# Fitting a helical minibinder to a tape measure protein domain

The target is the tape measure protein N-terminal domain-containing protein of Anaerotruncus colihominis, and the binder is a 76-residue minibinder.

Target sequence: MIKKTAELADQTARTNAYIAQMNDGLQTADQLQGMLFTAAQNSGTAYSEVVKTVGALNASAGSTFSSNQEAVAFTELMNKQFVASGTDQEDQSAVMGKLTAAMGEGVINTDMFSELEARIPQIGTLLSNAFGIGQAELDELIASGGLTAELFKNAMLQSVFIQTAC

Starting binder: MKEEMIKKAKKLFPELSDEELNKIYDRVAKEVEKVVKKLKGLSPYDRELAFRYMVYNHLVIGSLRQKKRNRREKKQ

In silico complex, binder last:
Amino acid sequence: MIKKTAELADQTARTNAYIAQMNDGLQTADQLQGMLFTAAQNSGTAYSEVVKTVGALNASAGSTFSSNQEAVAFTELMNKQFVASGTDQEDQSAVMGKLTAAMGEGVINTDMFSELEARIPQIGTLLSNAFGIGQAELDELIASGGLTAELFKNAMLQSVFIQTAC
Amino acid sequence: MKEEMIKKAKKLFPELSDEELNKIYDRVAKEVEKVVKKLKGLSPYDRELAFRYMVYNHLVIGSLRQKKRNRREKKQ
């Protein structure tokens, strides 16, 4: 009991310190914490994992995401896709880590895309539709390094609006 | 917003002229506006976000295609 309470308090303090470093000037730390908690609830993903992912995107892919709100929305969406596909928690964390690193490098290459496609089979079709191109042109785009992090982010985020429309 | 997206596209495609980029933007913005207007259940704010995401992506794809066309014409 006492040991688990101390571990929870330490985990909370580490998470709060991380959130304090993620200031983009558009919300308070308390507001950001609320956004992260909501994204975790909505995606069925551990709060600490969502914080880790958004923090990494903020630190390494800050030029791709215009705000923490955008990074949170992207993280929620990707985690939802993994959970919906039946990806287990450990694999989800590993693939999200790889995706975050790729977003920080600025390009989604063939290897990274293959890992996404293995877990989200419809992702190729989603991108093809979002770009208005065929599968062959999409494959060429990815192979040539043309699927930039910003293209990928925008394609994924726009899908939220298409899915809710009806 | 147009100015911001053209600035981003110019950094990615410095070989394309301002005229070429503006022409591509105007075409894709018109097409995307038609698509976004058909999406139901969106707030005005979300509709603007959908427009921005779609326009940027189509601007980049259209610019890439224009770059390829220019390269083929030069090689002849």
């Amino acid at each position: 009991m006492i040991k688990k309470t101390a571990e929870l308090a330490d985990q909370t303090a580490r998470t709060n310190a991380y959130i304090a470093q993620m200031n983009d000037g558009l919300q308070t730390a308390d507001q950001l914490q609320g956004m992260l908690f909501t994204a975790a609830q909505n995606s069925g993903t551990a709060y600490s994992e969502v914080v880790k992912t958004v923090g990494a995107l903020n630190a390494s892919a800050g030029s791709t995401f215009s705000s923490n709100q955008e990074a949170v929305a992207f993280t929620e969406l990707m985690n939802k896709q993994f959970v919906a596909s039946g990806t287990d928690q450990e694999d989800q964390s590993a693939v999200m880590g790889k995706l975050t690193a790729a977003m920080g490098e600025g390009v989604i290459n063939t290897d990274m895309f293959s890992e996404l496609e293995a877990r989200i089979p419809q992702i190729g079709t989603l991108l093809s539709n979002a770009f208005g191109i065929g599968q062959a042109e999409l494959d060429e785009l990815i192979a040539s390094g043309g699927l930039t992090a910003e293209l990928f982010k925008n394609a994924m985020l726009q899908s939220v609006f298409i899915q809710t429309a009806c | 917003m147009k100015e911001e997206m053209i600035k981003k596209a110019k950094k990615l495609f410095p070989e394309l002229s301002d005229e070429e980029l503006n022409k591509i933007y105007d075409r894709v913005a018109k097409e995307v506006e038609k698509v976004v207007k058909k999406l139901k259940g969106l707030s005005p704010y979300d509709r603007e976000l959908a427009f921005r995401y779609m326009v940027y992506n189509h601007l980049v794809i259209g610019s890439l295609r224009q770059k390829k066309r220019n390269r083929r014409e030069k090689k002849q």

All structures and binding effects described here are inferred by computation, not observed.

The site is mostly helical. The target offers hydrophobic side chains, including Phe131, Leu141, Leu151 and Phe161, alongside acidic Glu70, Glu137, Glu140 and Glu150. The binder meets them mainly with its third helix. Each design is made from, and compared with, the best so far, called the template.

## F13Y and L64F

Given F13Y and L64F, the binder is predicted to bind the target far better. In helix 3, Leu64 only grazes the target's Leu141, whereas Phe64 rests against both Leu141 and Glu140. In a binder loop, Phe13 has no lasting partner, while Tyr13 brushes target Leu141 and Gly146. The binder's Leu12, Ile61 and Arg65 also gain packing.

Fuller coverage around Leu141 plausibly explains the gain, though neither swap can be credited alone. Both enter the template.

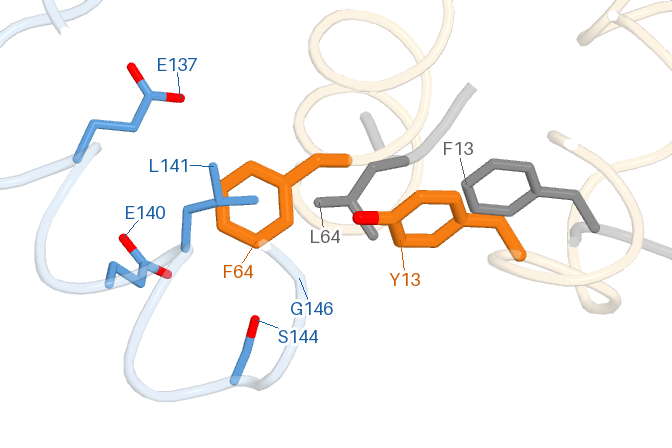
L64F and F13Y near target Glu137, Glu140, Leu141, Ser144 and Gly146, with old side chains gray, new ones orange and target residues blue. Each close-up shows one of several predicted models, with close polar atoms joined by dashes; a bond that most other predictions lack is treated as absent in the text.

## I6V and D46E

Computationally, the binder carrying I6V and D46E compares very unfavorably with the template. Position 6, in helix 1, makes no stable target contact with either residue, and Glu46 in helix 3 lies against target Phe161 as Asp46 does. Elsewhere, the binder's Tyr45 gains packing, but Leu12, Asn57 and His58 each lose some. The swapped residues' own contacts do not explain so large a drop. Neither swap is kept.

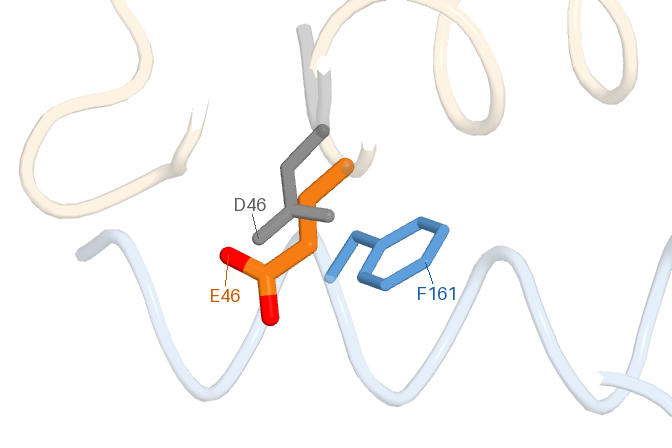
D46E beside target Phe161.

## Y53I

Y53I versus the template: weaker predicted binding. Tyr53, in helix 3, lies across the target's Asn154, Leu157, Gln158 and Phe161, and both touches and hydrogen-bonds to Glu70. Isoleucine keeps the other partners but loses Glu70, which the binder's Leu49 now touches. Binder Ile61 also parts from target Leu141. The ring's reach and its hydroxyl appear to matter, and Tyr53 stays.

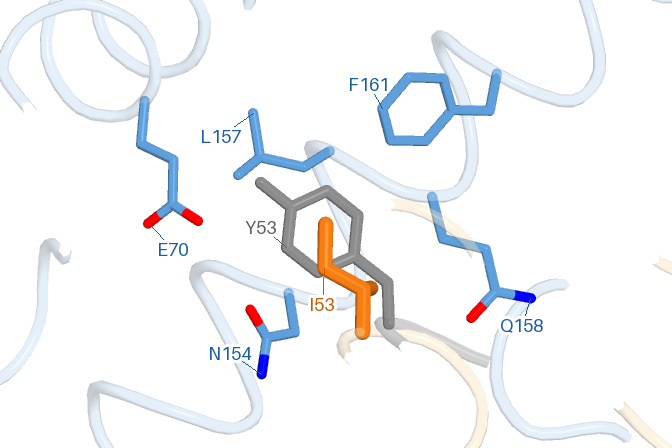
Y53I among target Glu70, Asn154, Leu157, Gln158 and Phe161.

## H58S and F64R

After H58S and F64R, the binder is expected to bind far more loosely. In the template's third helix, His58 touches target Phe131 and hydrogen-bonds to the backbone of Ala130, while Phe64 covers Glu140 and Leu141. The variant cannot be placed reliably, so its contacts are unknown. Serine may be too short and arginine too polar for these hydrophobic partners, but their effects cannot be separated. Both are dropped.

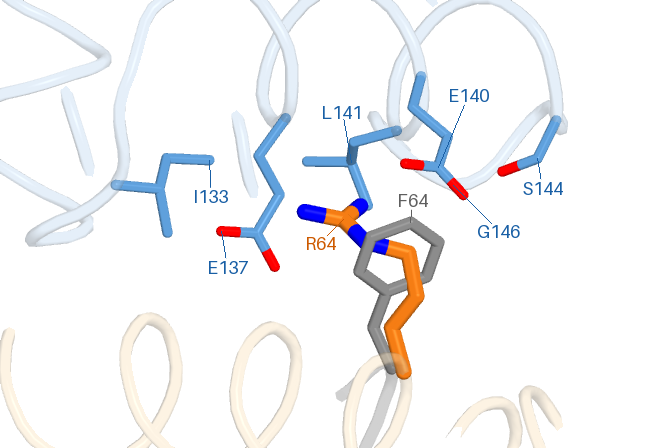
F64R, overlaid on the template's pose, near target Ile133, Glu137, Glu140, Leu141, Ser144 and Gly146.

## Y45E

Swapping in Y45E is expected to weaken binding. Tyr45, early in helix 3, skims target Gln69, whereas glutamate finds no steady partner. The binder's Leu12, Asn57 and His58 also lose packing. An added negative charge may be unwelcome near the target's Glu70, although no direct contact shows this. Tyr45 remains.

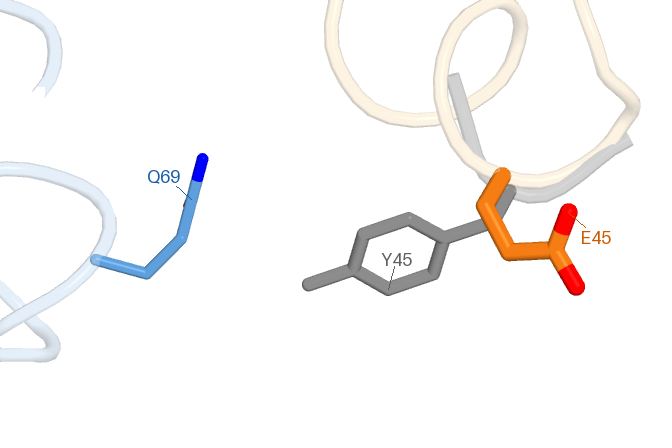
Y45E beside target Gln69.

## D46E and V60A

If the binder is given D46E and V60A, it is predicted to bind worse. Both helix 3 positions keep their target partners, Phe161 and Leu151 respectively. However, binder Ile61 leaves target Leu141, and binder Arg65 loses its hydrogen bond to the Gly132 backbone. Alanine offers less hydrophobic surface than valine, and D46E now appears in two designs modelled as weaker, but neither swap is isolated. The template stands.

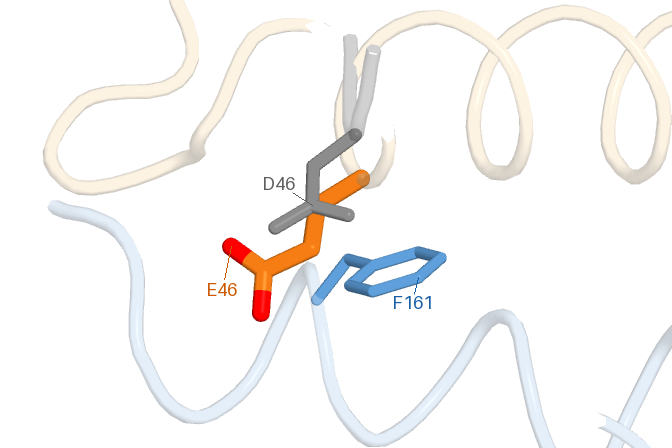
D46E, from the design that includes V60A, beside target Phe161.

## K40L

Computationally, the binder carrying K40L binds comparably to the template. Lys40 sits in a binder loop at the fringe of the site, just reaching target Ala165, and leucine does the same. So slight a contact probably buries too little surface to reward a hydrophobic residue. Lys40 is retained.

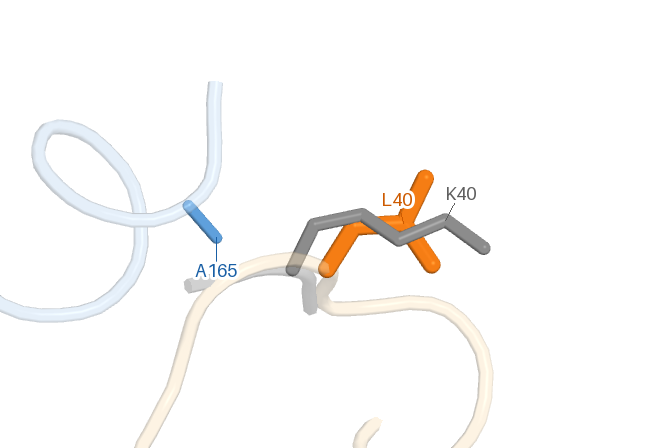
K40L beside target Ala165.

## Y56F

Y56F versus the template: equivalent in prediction. Tyr56, in helix 3, leans on the target's Glu150, Leu151 and Asn154, while phenylalanine keeps only Glu150. Next door, binder Asn57 shifts its hydrogen bond from target Gln158 to Asn154. Either the hydroxyl adds little or the rearrangement offsets its loss. The swap is not adopted.

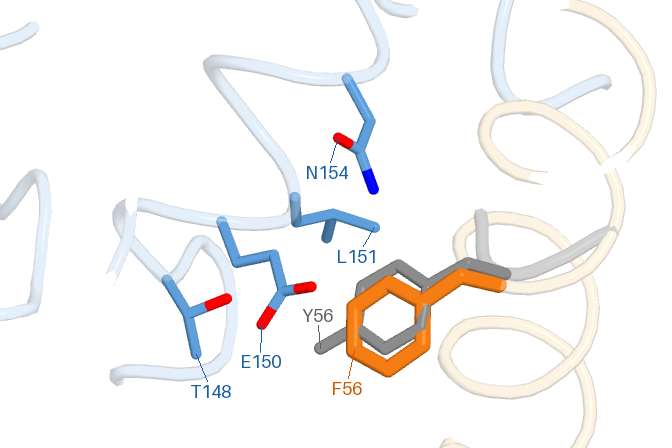
Y56F among target Thr148, Glu150, Leu151 and Asn154.

## D46H

After D46H, the binder is expected to bind as before. Histidine, like aspartate, sits against target Phe161. Binder Tyr45 gains a hydrogen bond to target Gln69, Asn57 again changes partners, and Tyr56 loses target Leu151. Position 46 thus seems not to need a negative charge, though the template keeps Asp46.

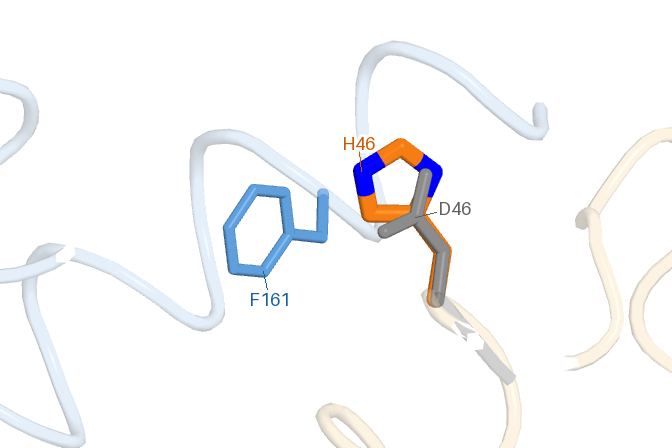
D46H beside target Phe161.

## K40V and L49Y

Swapping in K40V and L49Y is predicted to leave an equally good binder. Val40 grazes target Ala165 as lysine does, and Tyr49 in helix 3 takes over leucine's contact with target Phe161. Contacts shuffle around the binder's Tyr56 and Asn57, but the larger ring finds no new partner, which may explain the tie. Neither swap carries forward.

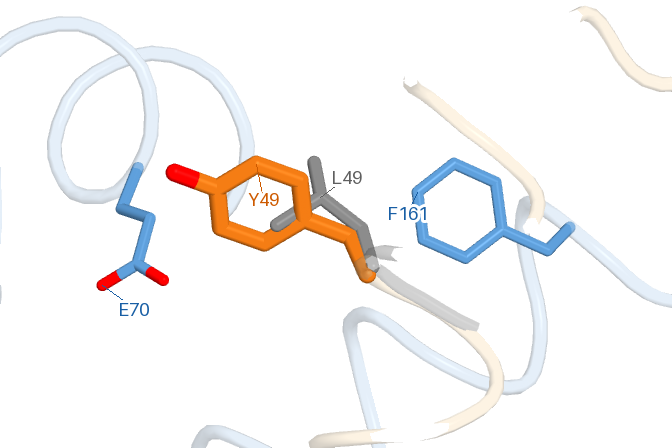
L49Y near target Glu70 and Phe161.

## K40A

Given K40A, the binder is predicted to bind no differently. Even alanine preserves the faint touch on target Ala165. With lysine, leucine and alanine faring alike, this loop side chain seems to contribute little. The template is unchanged.

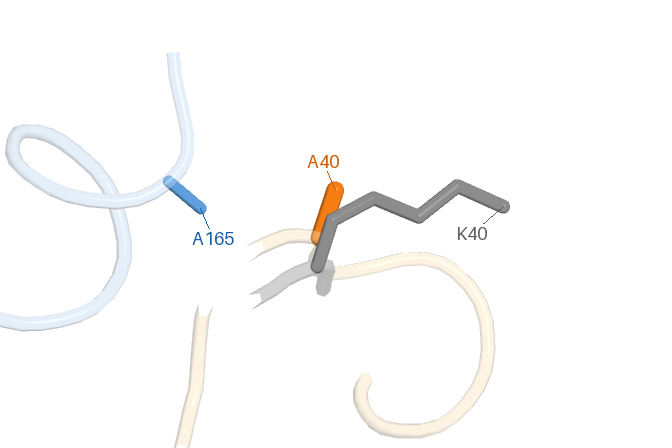
K40A beside target Ala165.

## Y13T

Computationally, the binder carrying Y13T compares unfavorably with the template. Threonine loses the light contacts that Tyr13 makes with target Leu141 and Gly146. Binder Phe64 trades target Glu140 for Gly146, and binder Asn57 and Arg65 lose contacts too. The large loop residue may help position Phe64, and so matter more than its own contacts suggest. Tyr13 stays.

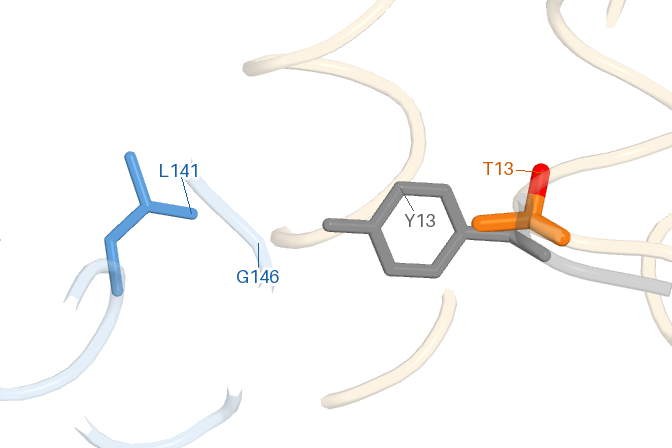
Y13T near target Leu141 and Gly146.

## N57D

N57D versus the template: weaker modelled binding. Asn57, midway along helix 3, nestles among the target's Phe131, Leu151 and Asn154 and hydrogen-bonds to Gln158. Aspartate keeps that bond but loses Asn154, and the binder's Leu12, His58 and Ile61 shed packing. Because the shape hardly changes, the probable cost is placing a charge against hydrophobic side chains. The swap is discarded.

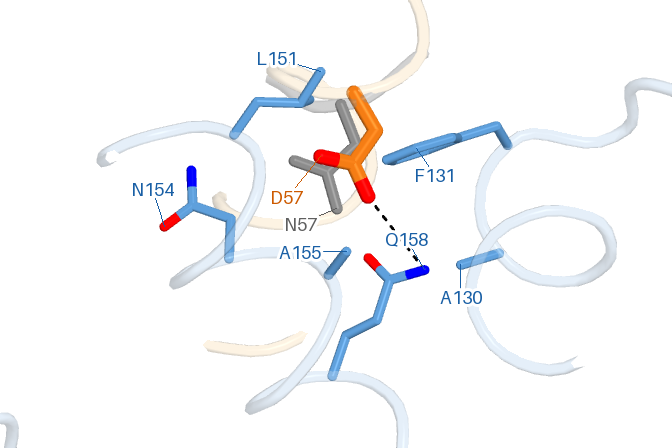
N57D among target Ala130, Phe131, Leu151, Asn154, Ala155 and Gln158.

## R65Y

After R65Y, the binder is predicted to bind more loosely. Arg65, late in helix 3, forms a salt bridge with target Glu137 and a hydrogen bond to the Gly132 backbone. Tyrosine still touches Glu137 but makes neither polar interaction. The binder's Lys68 also loses its bridge to Glu137, and Phe64 slips off Glu140. This acidic patch appears to favor a positive partner, and Arg65 is kept.

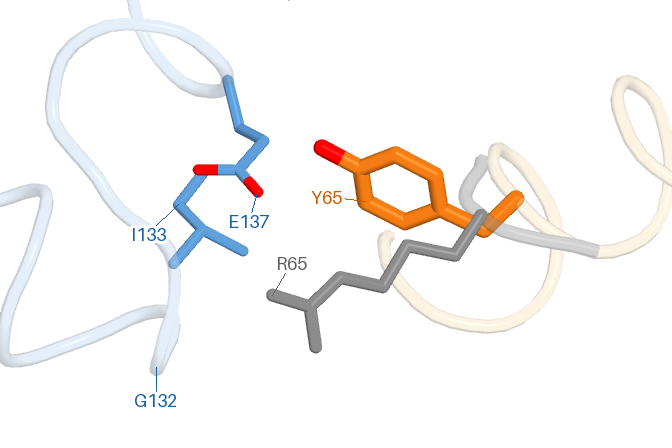
R65Y near target Gly132, Ile133 and Glu137.

## F64W

Swapping in F64W is expected to make a stronger binder. Tryptophan retains phenylalanine's contacts with target Glu140 and Leu141 and extends to Glu137. Its broader ring can cover both the leucine and the glutamates' carbon stems, which apparently outweighs packing lost by the binder's Leu12 and Arg65. Trp64 joins the template.

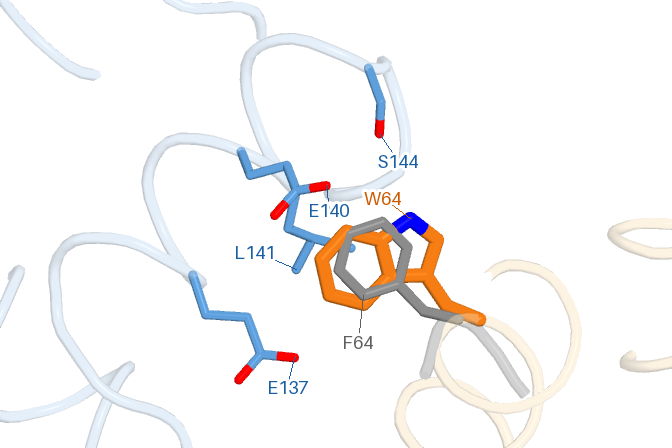
F64W among target Glu137, Glu140, Leu141 and Ser144.

## N57I

If the binder is given N57I, it is predicted to bind better. Isoleucine keeps asparagine's contacts with target Phe131, Leu151 and Asn154, adds Ala155, and replaces the hydrogen bond to Gln158 with packing. The order at this position, isoleucine above asparagine above aspartate, suggests a pocket that values nonpolar surface over hydrogen bonding. Ile57 is adopted.

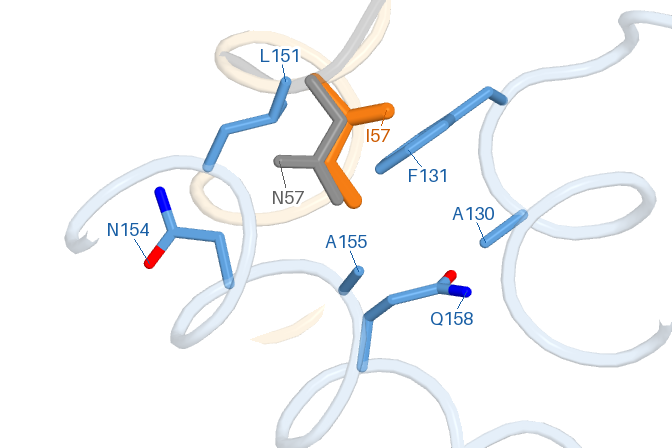
N57I among target Ala130, Phe131, Leu151, Asn154, Ala155 and Gln158.

## The resulting binder

The best design carries F13Y, N57I and L64W. It is predicted to bind far better than the starting binder, through a confidently modelled interface.

Final binder: MKEEMIKKAKKLYPELSDEELNKIYDRVAKEVEKVVKKLKGLSPYDRELAFRYMVYIHLVIGSWRQKKRNRREKKQ

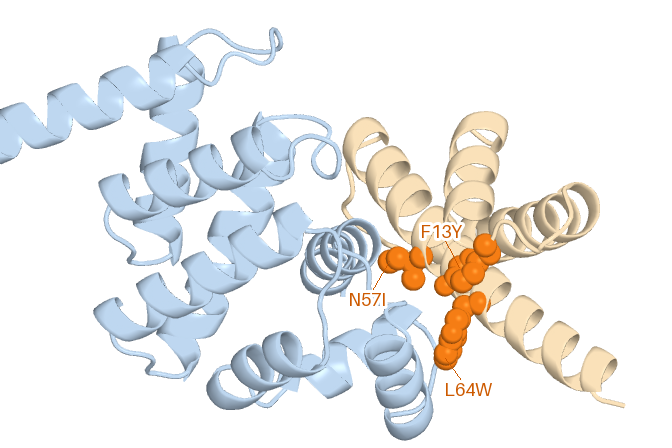
The whole final complex, with the target pale blue, the binder pale orange and side chains that differ from the start as orange spheres.

## What the target wants

The predictions favor a helix with a hydrophobic middle and a positively charged end. Binder position 57 suits a branched aliphatic residue against target Phe131 and Leu151, flanked by the binder's His58, Val60 and Ile61. Position 64 suits a broad aromatic ring over target Leu141, with binder Tyr13 nearby. Tyrosine at 53 links the target's Phe161 region to Glu70, while binder Arg65 and Lys68 pair with the acidic patch of Glu137 and Glu140.

The predictions disfavor acidic residues at binder positions 45 and 57, smaller nonaromatic residues at 13 and 53, and loss of the charge at 65. The pairs containing D46E, and H58S with F64R, also fare poorly, though blame within each is unresolved. Varying position 40, or placing histidine at 46 or phenylalanine at 56, is expected to change little.